# Nanobody mutations at a helical surface of ribonuclease VapC

Target, ribonuclease VapC from Pseudomonadota: MKYLLDTNVFREIGKTAPHENVVAWLKGVDDADIAISALTVREVTKGVAKFRARKQDIAQEIERRVAATFDAFVDRILPVDRDVAALWGNLLADSEKHIDDTGIAATARVHGLVLVTRTSAI

Starting nanobody: QVQLQESGGGLVQPGGSLRLSCIASGRTFGIYEMGWFRQVPGKERTFVSGILWKSGIIYYVNSVKGRFTISRDRAKNTVYLQMNSLKPEDTAVYYCAAEEIIKRTRYWGQGTQVTVSS

The two are predicted to dock like this:
């Protein structure tokens, strides 16, 4: 396990029209080497729930794609445990501007993973 | 690469039943969903039913709920579609699909014709 995907890169997996550079990167890595944070699960689940409230007919397909993607990561979803929460709290002492992104960065750091953003996937 | 082989199509009367099967072979390691699509001439393939390979969560398009049942045999890399109470509007070529969700790659079978008519 080498990489932690940020939420924006993870969302590209389920998009109809993803950025081609992200798709190319995903095809070039072993699925076993990529992980996501439980914070990504929370953010994606929140987005799907909000979308369902507006567009029920389309929501079923999106919900299926999201569920399939979570199923593919079921053994590689990293929790916010004590060590992650402690590092995250220390980092937030400097700035609360990007709370969730800081938590994902703390997760990558605790586990010795390379954080993959849309820019770094190029 | 993954090869998919469908079987079980045919001609049946309205109200009748058919059971489709699809066997996956080759490099199936990265397949996280299998399912069925159908196509009427002149239109795009449309989703019918799918099953998530690890969790077993099942999805159906609304027009087949209560009539069609998807199931799997993980040991044989096989997915089934039991089609009951068939209607003329179910007439289509049925395609098995397998998804490498993370790689965004979908594999298709050759299709099997289902015809519901008097």
């Amino acid at each position: 396990m080498k990489y932690l995907l940020d939420t924006n890169v993870f969302r590209e997996i389920g998009k109809t029209a993803p950025h081609e550079n992200v798709v190319a990167w995903l095809k070039g890595v072993d699925d076993a080497d990529i992980a996501i944070s439980a914070l990504t699960v929370r953010e994606v689940t929140k987005g799907v729930a909000k979308f369902r409230a507006r567009k029920q007919d389309i929501a079923q397909e999106i919900e299926r794609r999201v569920a399939a993607t979570f199923d593919a990561f079921v053994d590689r979803i990293l929790p916010v445990d004590r060590d992650v929460a402690a590092l995250w709290g220390n980092l937030l002492a400097d700035s609360e501007k990007h709370i969730d992104d800081t938590g994902i960065a703390a997760t990558a750091r605790v586990h010795g993973l390379v954080l993959v953003t849309r820019t770094s996937a190029i | 690469q993954v090869q998919l082989q469908e079987s079980g199509g045919g001609l049946v009367q309205p109200g009748g039943s058919l059971r489709l099967s699809c066997i996956a072979s080759g490099r199936t390691f990265g397949i996280y969903e299998m399912g069925w699509f159908r196509q009427v001439p002149g239109k795009e393939r449309t989703f019918v039913s799918g099953i998530l390979w690890k969790s077993g969560i099942i999805y159906y398009v609304n027009s087949v709920k209560g009539r069609f049942t998807i199931s799997r045999d993980r040991a044989k890399n096989t997915v089934y579609l039991q089609m009951n109470s068939l209607k003329p509007e179910d007439t289509a070529v049925y395609y098995c699909a397998a998804e490498e969700i993370i790689k965004r790659t979908r594999y298709w079978g050759q299709g099997t014709q289902v015809t519901v008519s008097s």

The site has two neighbouring parts. The target helix carrying R64, A67, A68, D71 and A72 faces the nanobody's CDR1, CDR2 and framework residue F47. Beside it, CDR3 reaches a patch that includes target I13, P18, L26 and D31. Numbering is sequential along each chain, not an antibody scheme.

Every structure and binding outcome here is computed, and none is measured. Each mutant changes the nanobody and is compared with the best design so far, initially the starting sequence.

## The tip of CDR3

I102V+R104Q is predicted to weaken binding. The shorter valine keeps target D31 and F73 but no longer reaches I34 or A72. Glutamine replaces the arginine's like-charge encounter with target R65 by a hydrogen bond, and touches V23, but it loses the bond to the K15 backbone and the nonpolar contact with I13. Either mutation could be responsible, and neither is kept.

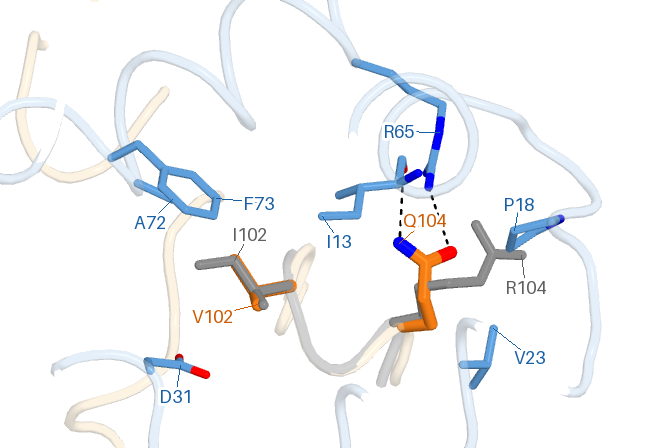
I102V+R104Q near target I13, P18, D31, R65 and F73, with old side chains in gray, new ones in orange and target residues in blue. The close-ups each come from a single predicted structure, whose polar contacts are dashed; the text counts only contacts that most of the models share.

R104F is predicted to strengthen binding, and becomes the best design so far. The arginine hydrogen-bonds to the backbone of target I13 and K15, but holds its charge near R65. Phenylalanine gives up those bonds and settles against target E12, I13, P18, V23 and L26. Covering this largely nonpolar patch and removing the repulsion apparently outweigh the lost bonds, even though binder I101 also slips off target A68 and T69.

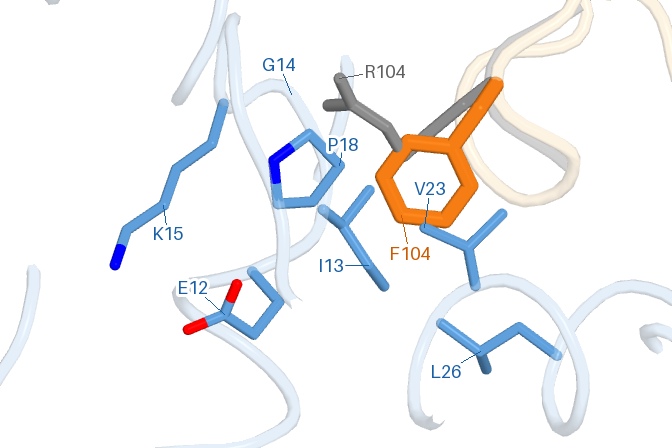
R104F among target E12, I13, K15, P18, V23 and L26.

## CDR2 and CDR3 across the site

S55Y+Y59L is expected to be a much weaker binder. In the parent, S55 hydrogen-bonds to target D71 and Y59 lies against target R64. The mutant cannot be placed reliably on the target, so there are no new contacts to compare. Tyrosine may be too bulky at 55, or leucine a poor substitute for the flat ring at 59.

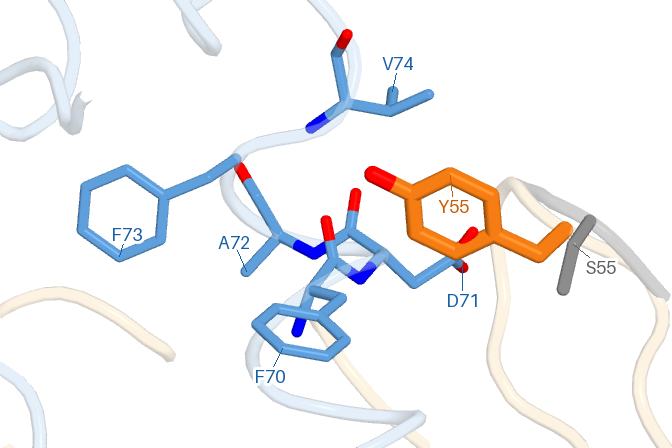
S55Y laid onto the earlier design's pose, beside target D71, A72, F73 and V74.

With Y59F+E99W, binding is predicted to improve, and both mutations join R104F in the best design so far. F59 stays against target R64 and adds A67. The glutamate at 99 has no consistent partner, whereas tryptophan rests on target R65 and A68. Binder I101 also regains target A68 and T69 and picks up I13. Broader nonpolar coverage of the helix is a plausible cause, though the credit belongs to the pair.

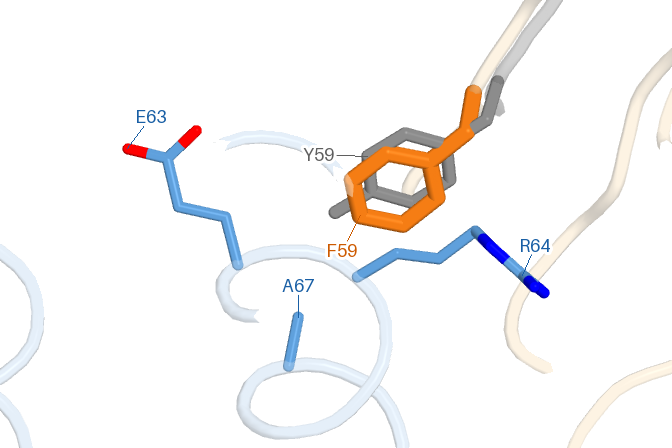
Y59F beside target E63, R64 and A67.

F104Y is a far poorer predicted binder. The added hydroxyl brings hydrogen bonds to the backbone of target E12 and I13, but the ring now touches G14 and loses its nonpolar contacts with E12 and L26. Binder W99 also comes off target A68. The hydroxyl seems to shift the ring out of its seat, and the new bonds do not compensate.

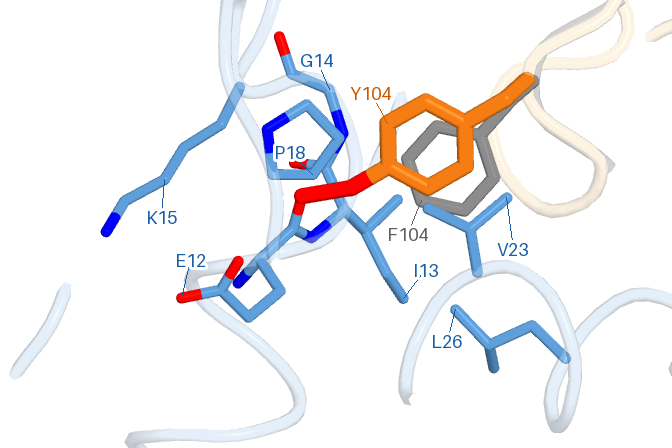
F104Y among target E12, I13, G14, P18, V23 and L26.

F59R+K103N is predicted to impair binding severely, and yields no dependable model of the complex. The parent's K103 forms a salt bridge with target D31 and hydrogen-bonds to the backbone of L26 and V29, which a short, neutral asparagine is unlikely to reproduce. Arginine at 59 would also put a positive charge where the ring lies against target R64. Both are plausible liabilities.

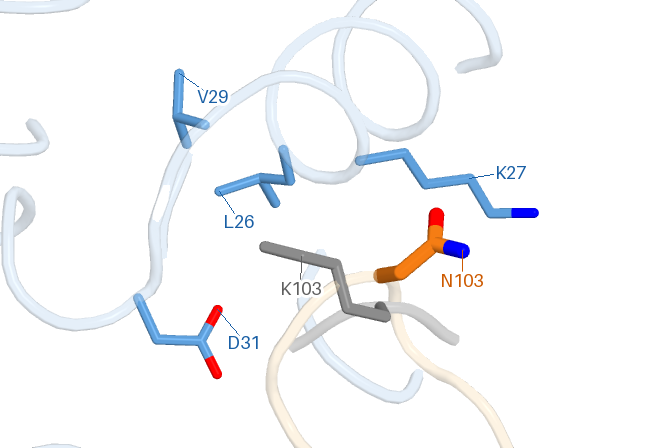
K103N laid onto the earlier design's pose, near target L26, K27, V29 and D31.

For F59Y+F104N, the prediction is weaker binding. Restoring tyrosine at 59 keeps target R64 but loses A67. Asparagine at 104 touches only target V23, leaving most of the phenylalanine's patch uncovered. That looks like the larger loss, although this mutant does not separate the two.

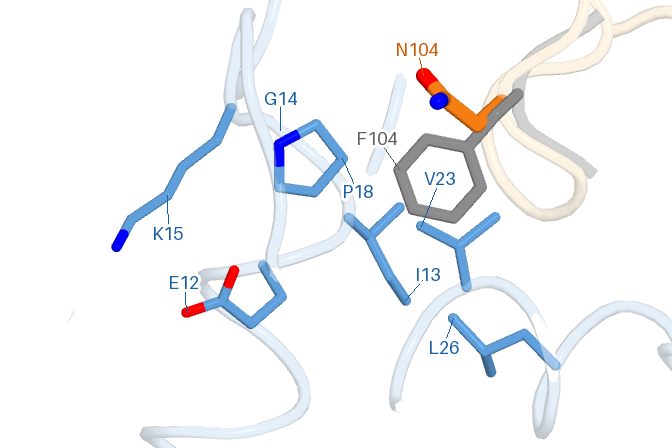
F104N among target I13, P18, V23 and L26.

S55L leaves predicted binding about the same and is not adopted. The backbone hydrogen bond to target D71 survives, while the serine's side-chain bond gives way to leucine lying against D71 and V74. The polar contact and the nonpolar ones appear to be worth roughly the same here.

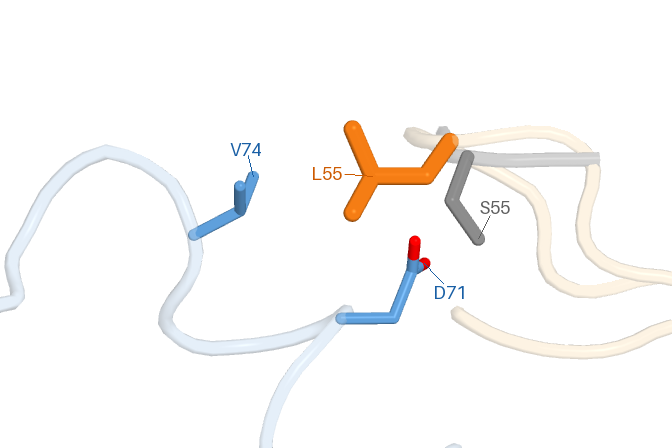
S55L beside target D71 and V74.

## The central helix and its flanks

Y32S+W99L is expected to bind about as well as the best design so far, which stays in place. In that design, Y32 hydrogen-bonds to target D31 and leans on A72, whereas serine only grazes A68, D71 and A72. Leucine at 99 loses the tryptophan's contacts with target R65 and A68, and binder K103 loses its nonpolar contact with L26. The contacts do not explain why these losses cost so little. Both residues may be dispensable, or the two effects may cancel.

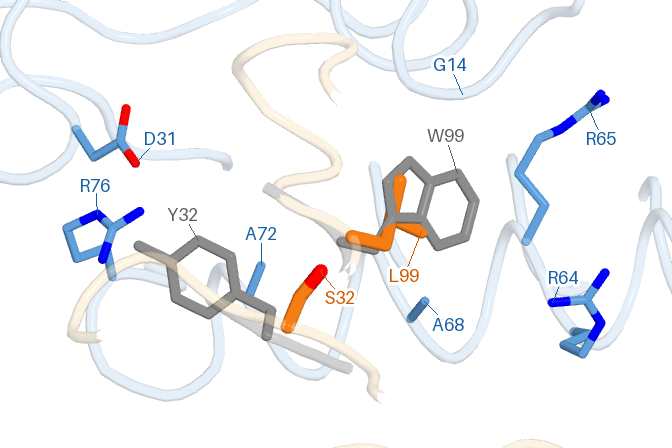
Y32S+W99L near target D31, R65, A68 and A72.

L52I+F59W is a poorer predicted binder. Isoleucine touches the same target residues as leucine: A67, A68 and D71. The larger ring at 59 keeps target R64 but trades A67 for Q60 and E63. Elsewhere, binder W99 loses target A68, while binder K54 moves against D71 and away from R76. The tryptophan may unsettle the fit along the helix, but a cost from isoleucine's different branching cannot be excluded.

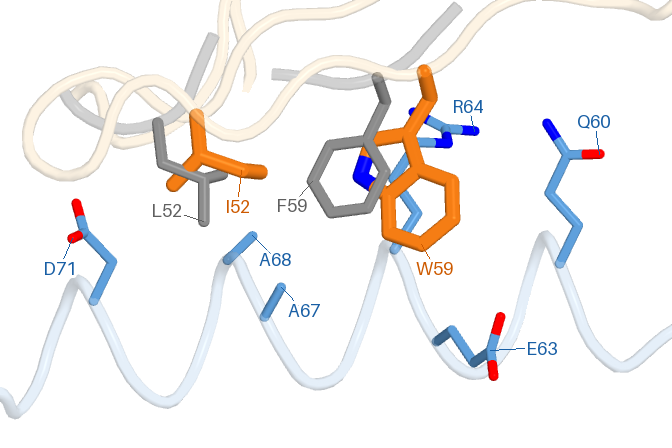
L52I+F59W along target Q60, E63, R64, A67, A68 and D71.

R106G is predicted to weaken binding. The arginine's only apparent interaction is an unfavorable closeness to target R64, and glycine removes it. However, binder W99 then loses target R65 and A68, and binder I101 loses I13. This suggests that position 106 supports the shape of CDR3, and that flexible glycine costs more than the relief of repulsion gains.

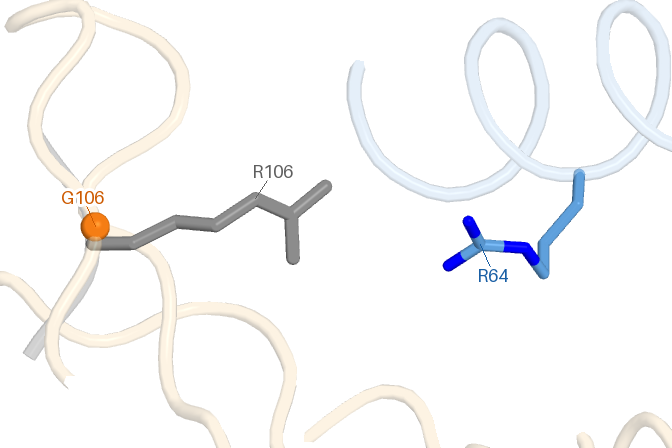
R106G near target R64.

L52D+F104D is expected to be a far weaker binder, and no trustworthy bound arrangement emerges. Each mutation replaces a hydrophobic contact with a carboxylate. In the parent, L52 covers target A67 and A68 next to acidic D71, and F104 fills the patch next to acidic E12. Aspartate would probably be both hard to bury and repelled at either position.

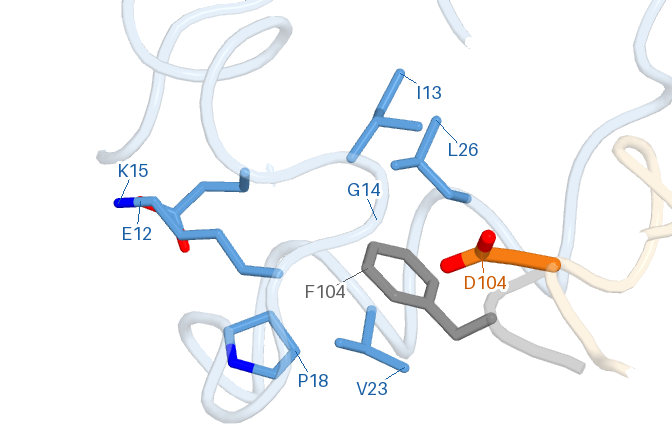
F104D laid onto the earlier design's pose, among target E12, I13, P18, V23 and L26.

R106P is predicted to impair binding sharply. It too removes the charge near target R64, but its position on the target is too uncertain to assign contacts. Proline restricts the backbone and lacks an amide hydrogen, so it may distort the base of CDR3. Together with the glycine result, this points to a structural role for 106.

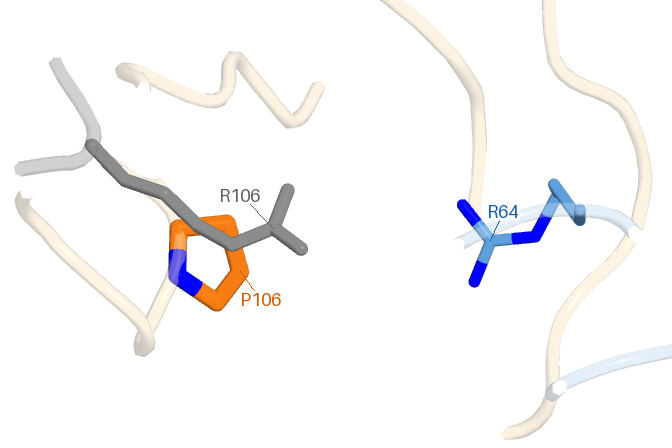
R106P near target R64.

Y32W+L52F makes a much poorer predicted binder, with no reliable docking to inspect. Both mutations enlarge side chains that already touch the target helix, Y32 at A72 and L52 at A67, A68 and D71. Alanines let a partner come close to the helix backbone, so larger rings could hold the nanobody away. Which one matters more is unresolved.

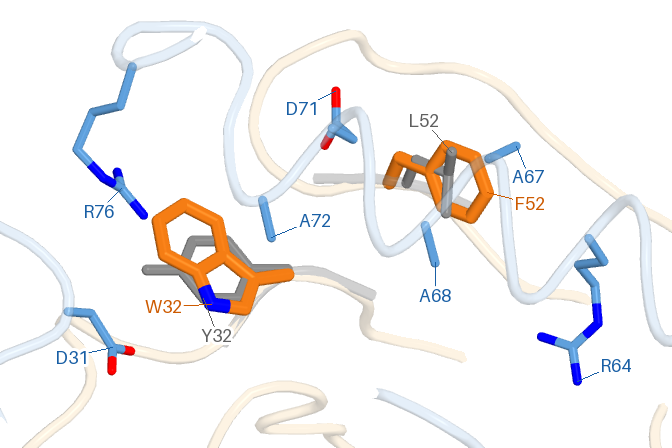
Y32W+L52F near target D31, A67, A68, D71 and A72.

## Around target D31 and D71

Y32S+S55L is predicted to strengthen binding and becomes the best design so far. S32 again gives up the hydrogen bond to target D31 and only brushes the helix. L55 keeps its backbone bond to target D71 and lies against D71 and V74. Binder K54 gains contact with D71, while binder K103 loses its nonpolar contact with L26.

Since S55L alone makes little difference, Y32S appears to help in its company, perhaps by letting CDR2 settle more snugly. Y32S is never tested alone, so it may need the leucine.

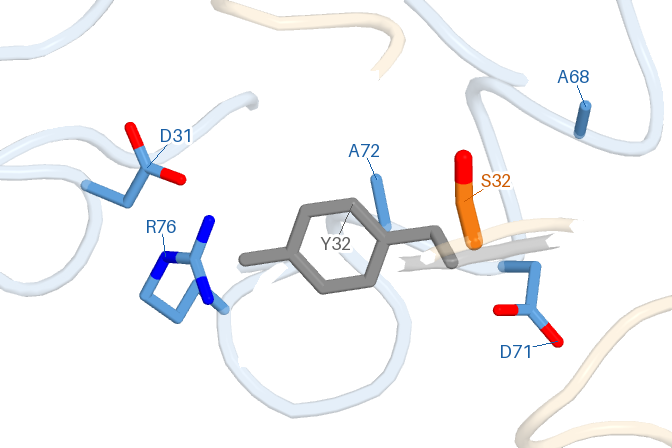
Y32S near target D31, A68, D71 and A72.

With L55H+K103F, binding is predicted to weaken greatly. Histidine retains the leucine's contacts and adds a side-chain hydrogen bond to target D71, although binder K54 comes away from D71 and V74. Phenylalanine at 103 keeps only target K27, losing the salt bridge with D31 and the bonds to the L26 and V29 backbone. Losing the lysine's polar network is the likelier cause, though it is not isolated.

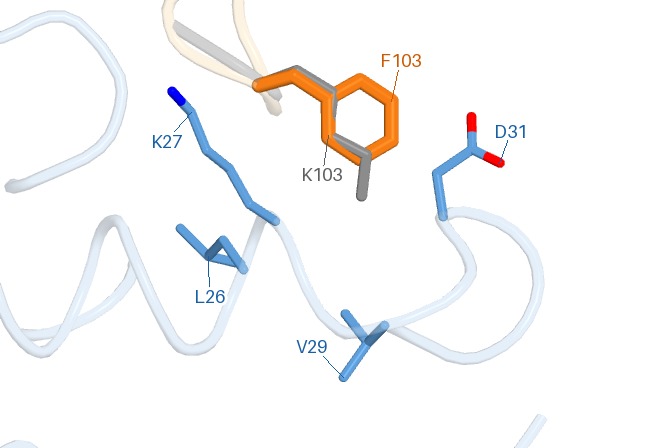
K103F near target L26, K27, V29 and D31.

S32R+E33D is expected to be a much weaker binder, and the model finds no convincing placement for it. Arginine puts a long, charged side chain where serine just skims the target helix. Aspartate keeps the charge of E33 but may be too short to maintain its salt bridge with target R64. Either could disrupt the fit.

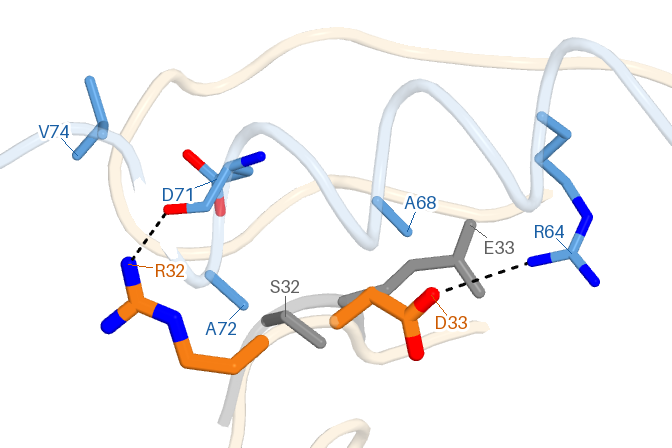
S32R+E33D near target R64, A68, D71 and A72.

## The overall best design

The best design carries Y32S+S55L+Y59F+E99W+R104F. It is a far better predicted binder than the starting nanobody, and its interface is modelled with confidence.

Final sequence: QVQLQESGGGLVQPGGSLRLSCIASGRTFGISEMGWFRQVPGKERTFVSGILWKLGIIFYVNSVKGRFTISRDRAKNTVYLQMNSLKPEDTAVYYCAAWEIIKFTRYWGQGTQVTVSS

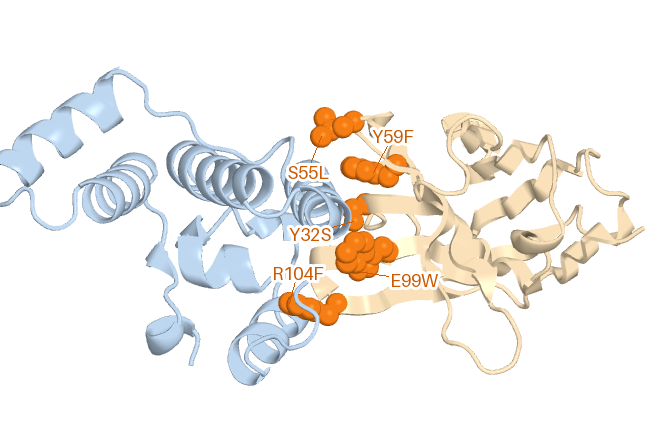
The whole final complex, with the target in pale blue, the binder in pale orange and side chains that differ from the start as orange spheres.

## What VapC wants from a binder

The predictions favor phenylalanine at binder position 104, against target I13, P18, V23 and L26. This is the best-supported preference, since single mutations show it outperforming both arginine and tyrosine. Beside it, the favored design keeps I102 against target I34, A72 and F73, and K103 bonded to D31 and the nearby backbone.

Along the helix, the predictions favor a close, mostly nonpolar fit: L52 over target A67 and A68, F59 against R64 and A67, and a small serine at 32 paired with L55 at D71 and V74. E33 supplies the salt bridge to target R64. W99 covers target R65 and A68, though it may not be essential. These preferences rest mainly on paired mutations, so they are less certain individually.

The models argue against polar or charged replacements for F104 and against glycine or proline at 106, despite the arginine's charge near target R64. With the same caution about pairs, they also disfavor bulkier residues at 32 and 52, aspartate at 33 or 52, tryptophan or arginine at 59, and replacing K103. On this surface, an extra hydrogen bond is not expected to help if it costs a well-seated nonpolar contact.